A phenylalanine in a short loop, flanked by leucine-rich helices and preceded by a run of lysines, marks this site on LeuO, an HTH-type transcriptional regulator from Enterobacteriaceae. Every structure and binding verdict described here came from computation, and none from experiment.

The target sequence, which may be a single domain of the protein, was: MAKLYELKKFDLNLLVVFECIYQHLSISQAARTLFITPSAVSQSLQRLRNQLNDPLFIRSGKGMSPTTLAVNLHRHLEKKPQPAGADD

The starting design, a helical minibinder of 91 residues, was: SLTKEETVENLIIALIFQFLKLARLVMEYPEVWKKPKAFREKKKIEKEMNKKIVDLIKNSPLPIEEKKKVIKKIVDEQEEKMLKVIDKYKN

Predicted complex (target, then binder):
Amino acid sequence: MAKLYELKKFDLNLLVVFECIYQHLSISQAARTLFITPSAVSQSLQRLRNQLNDPLFIRSGKGMSPTTLAVNLHRHLEKKPQPAGADD
Amino acid sequence: SLTKEETVENLIIALIFQFLKLARLVMEYPEVWKKPKAFREKKKIEKEMNKKIVDLIKNSPLPIEEKKKVIKKIVDEQEEKMLKVIDKYKN
């Protein structure tokens, strides 16, 4: 039930923040790119982690590495569906 | 067969994958969503969509695979609404 309550408040910008973290593998670089604080980036990531029950990014050696789920989300984001109205 | 908790988690994951096409529209048209009126319309549409999806997951007796089909339809409708807002506010 807690996950459903959080889903009512789901903000599509959480996925924008996710992609920015993915591209930079850095909270601080994502924050600079998005013109928000590193704390705001971390909070957005934590909300997404809670929804998916997955850390999405973990410490790995000298840096940050995406989890299998994060790789799959990123790959699905790269697959553009053809807009239905593009040919209208 | 899945437990009730695993069923809800499966639906939420499927939903987040459906949300990715909406997130692409947010990322591809930043100049539109910076406009306060367009942002308000997007937030209103998101709130309505989220409410429908939560109600479906919580209250519908449909099997999981049918719920996934309804989620896809709800998100497709949201995509159409967002494209209309984009058309209204882009130059």

The binder's first helix lay across that phenylalanine, target Phe10, and the surrounding leucines, while its third helix met the stretch from target Leu4 to Leu12. All replacements were in the binder, and each variant was built on and compared with the current lead, initially the starting design.

Combining Phe17Gln, Lys21Phe and Arg24Ala in the first helix gave a far poorer predicted binder. Binder Phe17 had rested against target Leu69, Asn72, Leu73 and His76, and Arg24 had hydrogen-bonded to the backbone of target Leu77, whereas Lys21 had no consistent partner. Giving up both the ring and the hydrogen bond may have been costly, but the variant could not be placed reliably on the target, and no single replacement could be blamed.

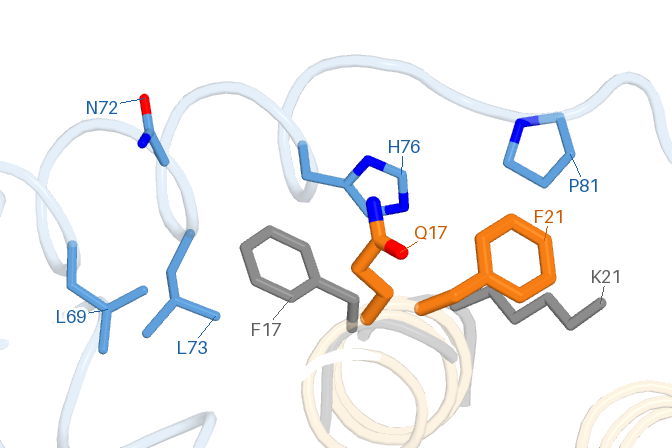
Phe17Gln and Lys21Phe are laid onto the earlier design's pose near target Leu69, Asn72, Leu73 and His76, with old side chains gray, new ones orange and target residues blue. Here and below, any dashes link polar atoms that lie close in one sampled model; the discussion ignores those that don't recur across predictions.

Ile57Ser, in the third helix, was predicted to weaken binding severely. The isoleucine had covered target Leu4, and with serine the binder found no dependable position. A small hydroxyl side chain was probably a poor cover for that leucine.

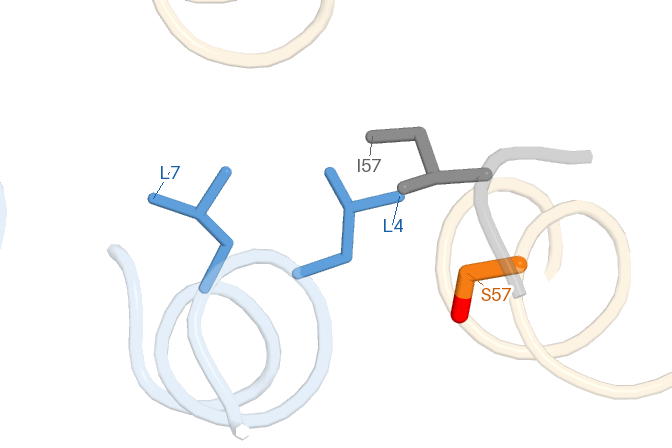
Ile57Ser is shown beside target Leu4 and Leu7.

A variant carrying Phe17Met, Val26Gln and Asn91Gln was a much poorer predicted binder. It exchanged the ring beside target Leu73 and His76 for a flexible chain and put an amide where valine had met target Leu12 and Val16. Binder Asn91, at the chain's end, had made no lasting contact. The first-helix replacements were therefore the likelier causes, although the modelled complex was too uncertain to confirm this.

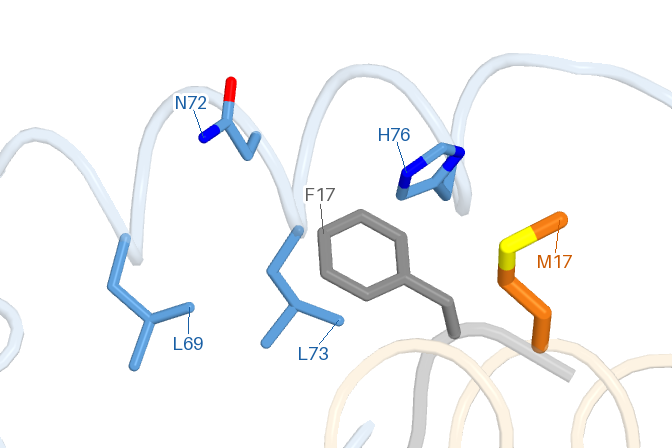
Phe17Met appears with target Leu69, Asn72, Leu73 and His76.

With Glu28Arg, predicted binding weakened sharply. This first-helix glutamate had no regular partner on the target, and the variant had no trustworthy placement, so contacts did not explain the loss. Adding positive charge near a lysine-rich target was one possible cause.

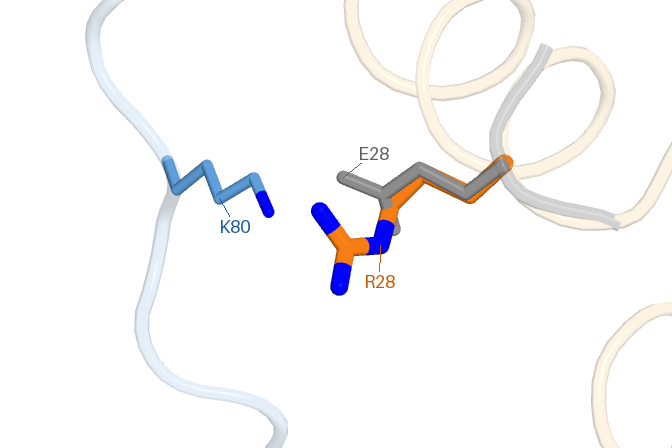
Glu28Arg is overlaid on the earlier design's pose, with target Lys80 drawn.

Glu9Gln, early in the first helix, was predicted to strengthen binding greatly. The glutamate had formed a salt bridge with target Lys3. Glutamine kept a hydrogen bond to that lysine, added others to target Asn53 and the backbone of Gln51, and lay against Asn53. An amide can donate as well as accept hydrogen bonds, which plausibly suited this polar edge better than a carboxylate did. This variant became the current lead.

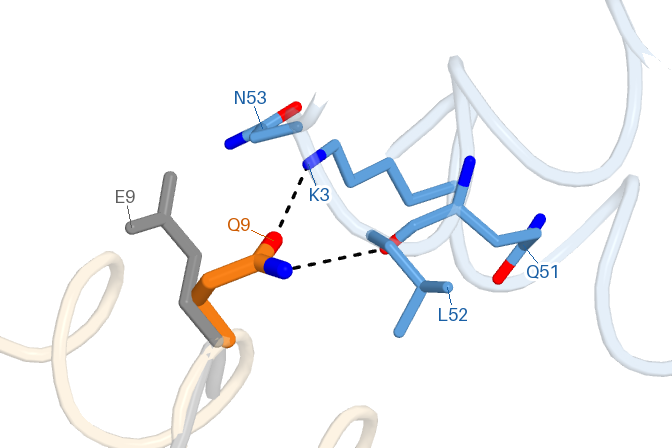
Glu9Gln is shown among target Lys3, Gln51, Leu52 and Asn53.

Lys58Tyr, in the third helix, produced a far poorer predicted binder. Tyrosine touched target Leu4 as lysine had, but elsewhere binder Gln9 lost its hydrogen bond and packing with target Asn53. The bulky ring may have shifted the binder's seating, though the local contacts offered no clear explanation.

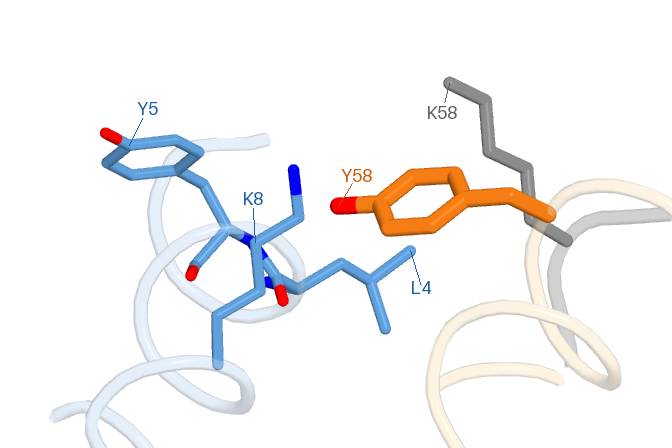
Lys58Tyr is drawn with target Leu4, Tyr5 and Lys8.

Val26Lys was predicted to weaken binding by a wide margin. The valine, late in the first helix, had nestled against target Leu12 and Val16, and no reliable complex emerged with lysine there. The likely difficulty was bringing a long, charged side chain onto a hydrophobic patch, where it would have to shed water.

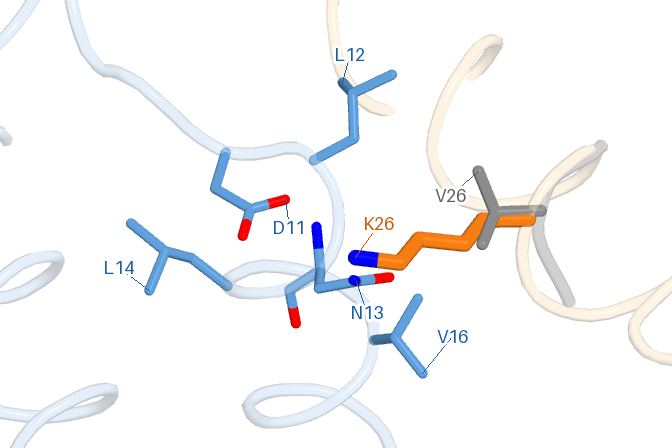
Val26Lys is superimposed on the earlier design's pose near target Asp11, Leu12 and Val16.

Together, Phe17Leu, Phe19Trp and Asn50Leu made a much poorer predicted binder. Binder Phe17 had faced the target helix bearing Leu73 and His76, Phe19 had sat against target Phe10 and Leu12, and Asn50 had hydrogen-bonded to the backbone of target Lys8 and Phe10. Tryptophan may have been too large, and a leucine side chain cannot make those hydrogen bonds. With the binding geometry unresolved, the effects could not be separated.

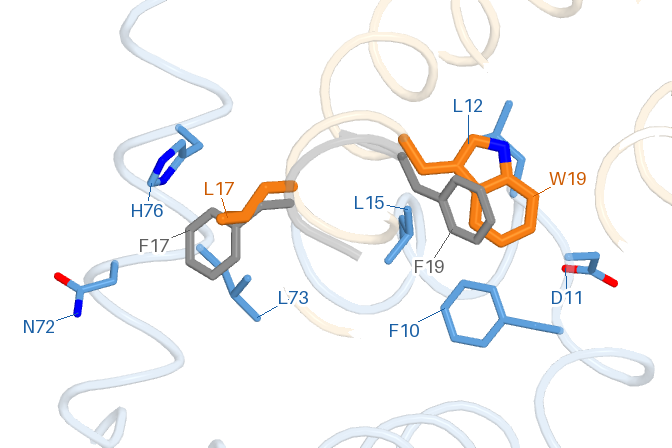
Phe19Trp and Phe17Leu appear with target residues including Phe10, Leu12, Leu73 and His76.

Predicted binding was far weaker with Ile16Leu. The isoleucine, midway along the first helix, had touched target Phe10 and Leu52, while the variant settled into no convincing arrangement. The two side chains match in size and differ in branching, which suggested that shape mattered here beyond hydrophobicity alone.

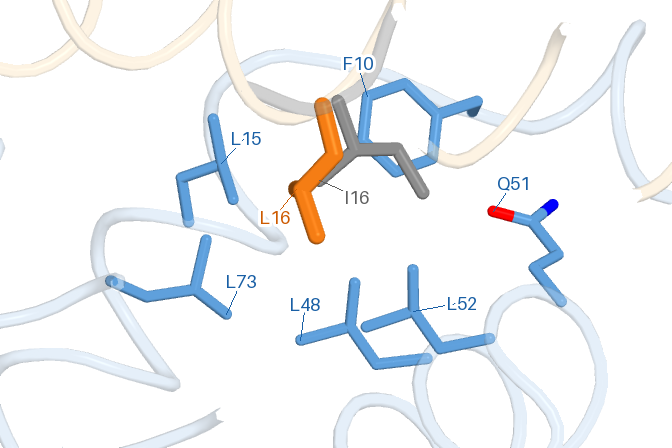
Ile16Leu is shown amid target Phe10, Leu15, Leu48, Gln51, Leu52 and Leu73.

The third-helix replacement Glu46Asn gave a far poorer predicted binder. The glutamate had lain close to the like charge of target Asp11, but had also leaned on target Leu12. The shorter asparagine may have lost that packing or supported the helix less well, though its placement was too uncertain to tell. Removing an apparent repulsion was no guarantee of a gain.

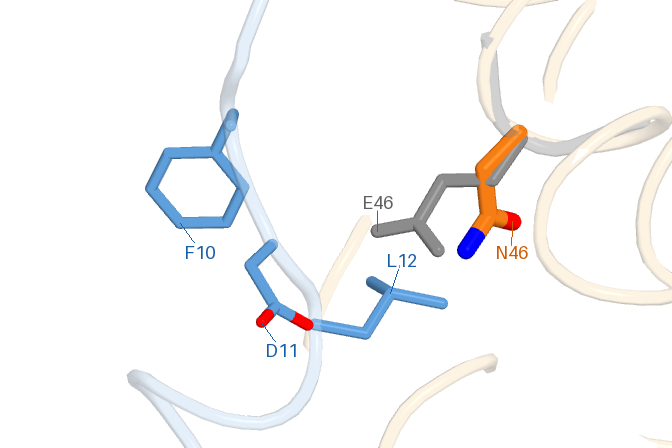
Glu46Asn is laid onto the earlier design's pose beside target Phe10, Asp11 and Leu12.

Lys58Glu yielded a better predicted binder. Glutamate touched target Leu4, as both lysine and tyrosine had, so the contacts did not account for the difference. A negative charge may have suited the lysine-rich start of the target even without a salt bridge. The replacement joined Glu9Gln in the current lead.

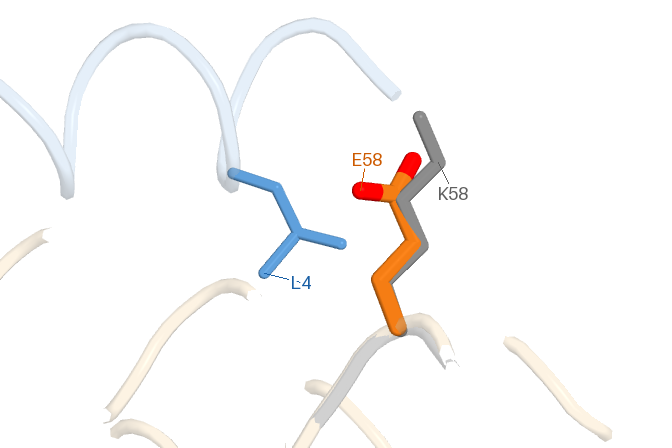
Lys58Glu is pictured next to target Leu4.

Leu15Ser, Leu20Ala and Gln78Ala, made together, were predicted to strengthen binding. Binder Ser15 only grazed target Leu7, where leucine had packed. Binder Ala20 kept target His76 and Leu77 but no longer reached Leu15 or Leu73, and position 78 in the binder's fourth helix stayed out of steady contact.

Elsewhere, binder Ile13, Ile16 and Phe19 gained contacts with target Leu52, Gln51 and Leu7, respectively. Binder Val8 left target Met1, and binder Arg24 lost its hydrogen bonds to the backbone of target Leu77 and Lys79. Smaller side chains may have let the first helix settle differently, but no replacement was tested alone. All three were carried into the current lead.

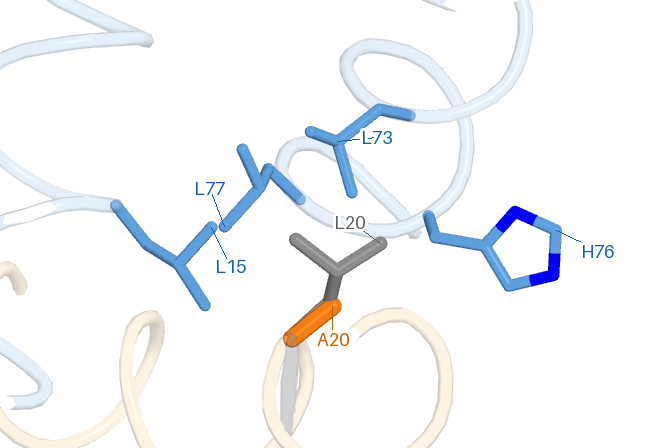
Leu20Ala is shown with target Leu15, Leu73, His76 and Leu77.

Asn50Tyr left predicted binding about the same. In the third helix, asparagine had hydrogen-bonded to the backbone of target Lys8 and Phe10. Tyrosine kept only the bond to Phe10, but lay against Phe10 as well as Lys8. Added packing may have offset the lost bond, and the current lead retained asparagine.

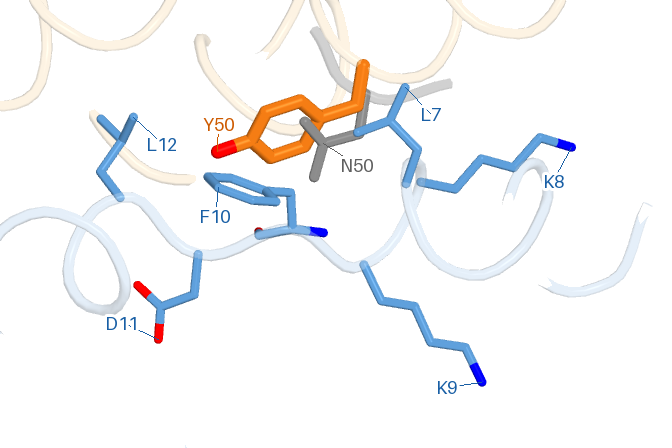
Asn50Tyr is drawn along the target stretch from Leu7 to Leu12.

The Gln9Leu variant was neither a better nor a poorer predicted binder. In the current lead, glutamine hydrogen-bonded to target Lys3 and the backbone of Gln51, whereas leucine simply rested on target Asn53. Those bonds thus seemed replaceable, and the earlier gain at this position may have owed something to removing the negative charge. Glutamine was kept.

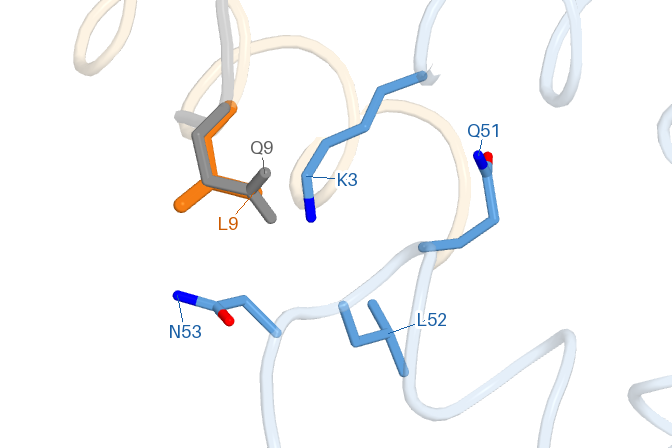
Gln9Leu appears among target Lys3, Gln51, Leu52 and Asn53.

Lys67Leu, in the fourth helix, made no appreciable difference to predicted binding. Neither side chain engaged the target consistently. Binder Arg24 picked up target Lys79, and binder Val54 and Glu58 reached target Tyr5, while binder Phe19 lost target Leu7. These distant shifts brought no net benefit, and the replacement was not adopted.

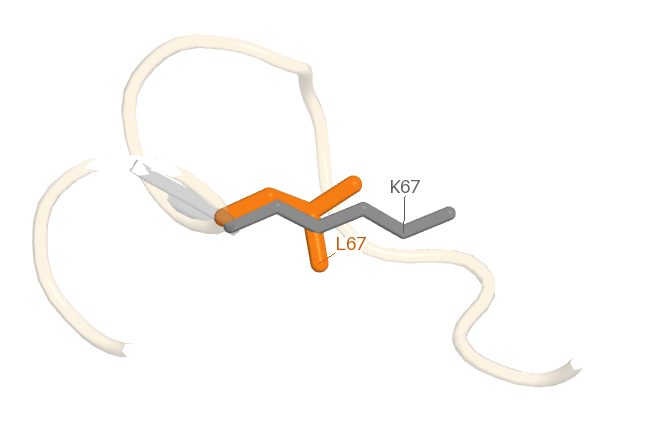
Lys67Leu is shown with no target residue near enough to draw.

On its own, Phe17Leu gave a comparable predicted binder. Leucine held target Leu73 and His76 but fell short of Leu69 and Asn72. Binder Gln9 gained a hydrogen bond to the backbone of target Leu52, as binder Ile12 and Ile16 parted from target Gln51. The ring appeared dispensable, which cast suspicion on Phe19Trp or Asn50Leu in the earlier combination, although that was built on a different lead. Phenylalanine stayed.

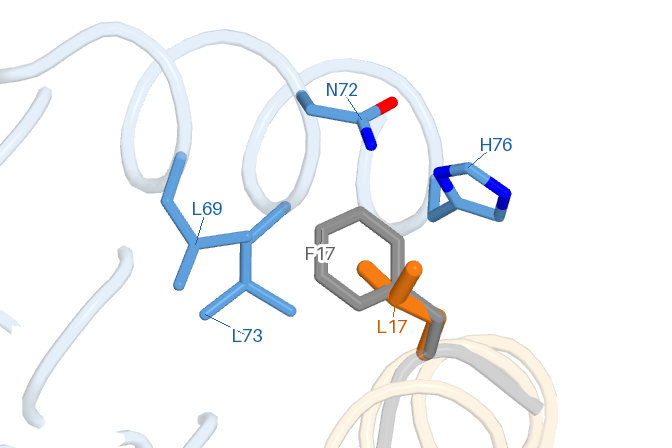
Phe17Leu is pictured with target Leu69, Asn72, Leu73 and His76.

Predicted binding held level with Ile16Phe. The ring preserved the contacts with target Phe10, Gln51 and Leu52 and extended to Leu48. Binder Gln9 gained a hydrogen bond to the backbone of target Leu52, but binder Ile12 lost target Gln51 and binder Phe19 lost target Leu12. There was evidently room for a larger side chain, so leucine's earlier result probably reflected its shape or the lead it was made in. Isoleucine was retained.

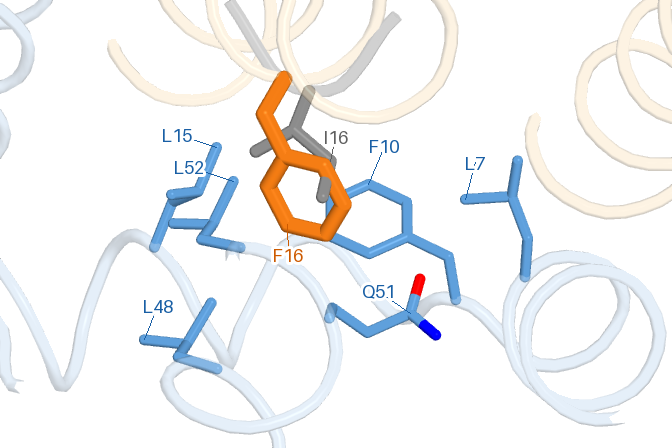
Ile16Phe is shown amid target Phe10, Leu48, Gln51 and Leu52.

The best design overall carried Glu9Gln, Leu15Ser, Leu20Ala, Lys58Glu and Gln78Ala. It was a far better predicted binder than the start, and its interface was modelled with confidence.

Its sequence was: SLTKEETVQNLIIASIFQFAKLARLVMEYPEVWKKPKAFREKKKIEKEMNKKIVDLIENSPLPIEEKKKVIKKIVDEAEEKMLKVIDKYKN

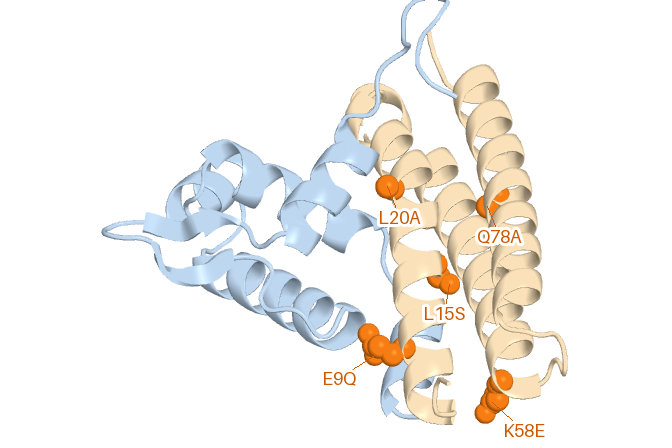
The whole final complex is shown with the target pale blue, the binder pale orange and side chains that differ from the start as orange spheres.

For this target, the predictions favored a first helix with a continuous hydrophobic face. Binder Ile12, Ile13, Ile16 and Phe19 covered the region of target Leu7, Phe10 and Leu52, while binder Leu22, Ala23, Val26 and Met27 covered target Leu12, Leu15 and Val16. Binder position 16 accepted isoleucine or phenylalanine, and position 17 phenylalanine or leucine against target Leu73 and His76. Small residues at binder positions 15 and 20 were favored as a set with alanine at 78.

Around that core, the predictions preferred neutral glutamine or leucine at binder position 9, isoleucine at 57 against target Leu4, and glutamate at 28, 46 and 58. Asparagine and tyrosine both served at position 50, each hydrogen-bonding to the target backbone. In the best design, binder Arg24 also bonded to the backbone of target His76, and binder Lys43 formed a salt bridge with target Asp11. The single replacements that the predictions argued against were leucine at 16, lysine at 26, arginine at 28, asparagine at 46, serine at 57 and tyrosine at 58.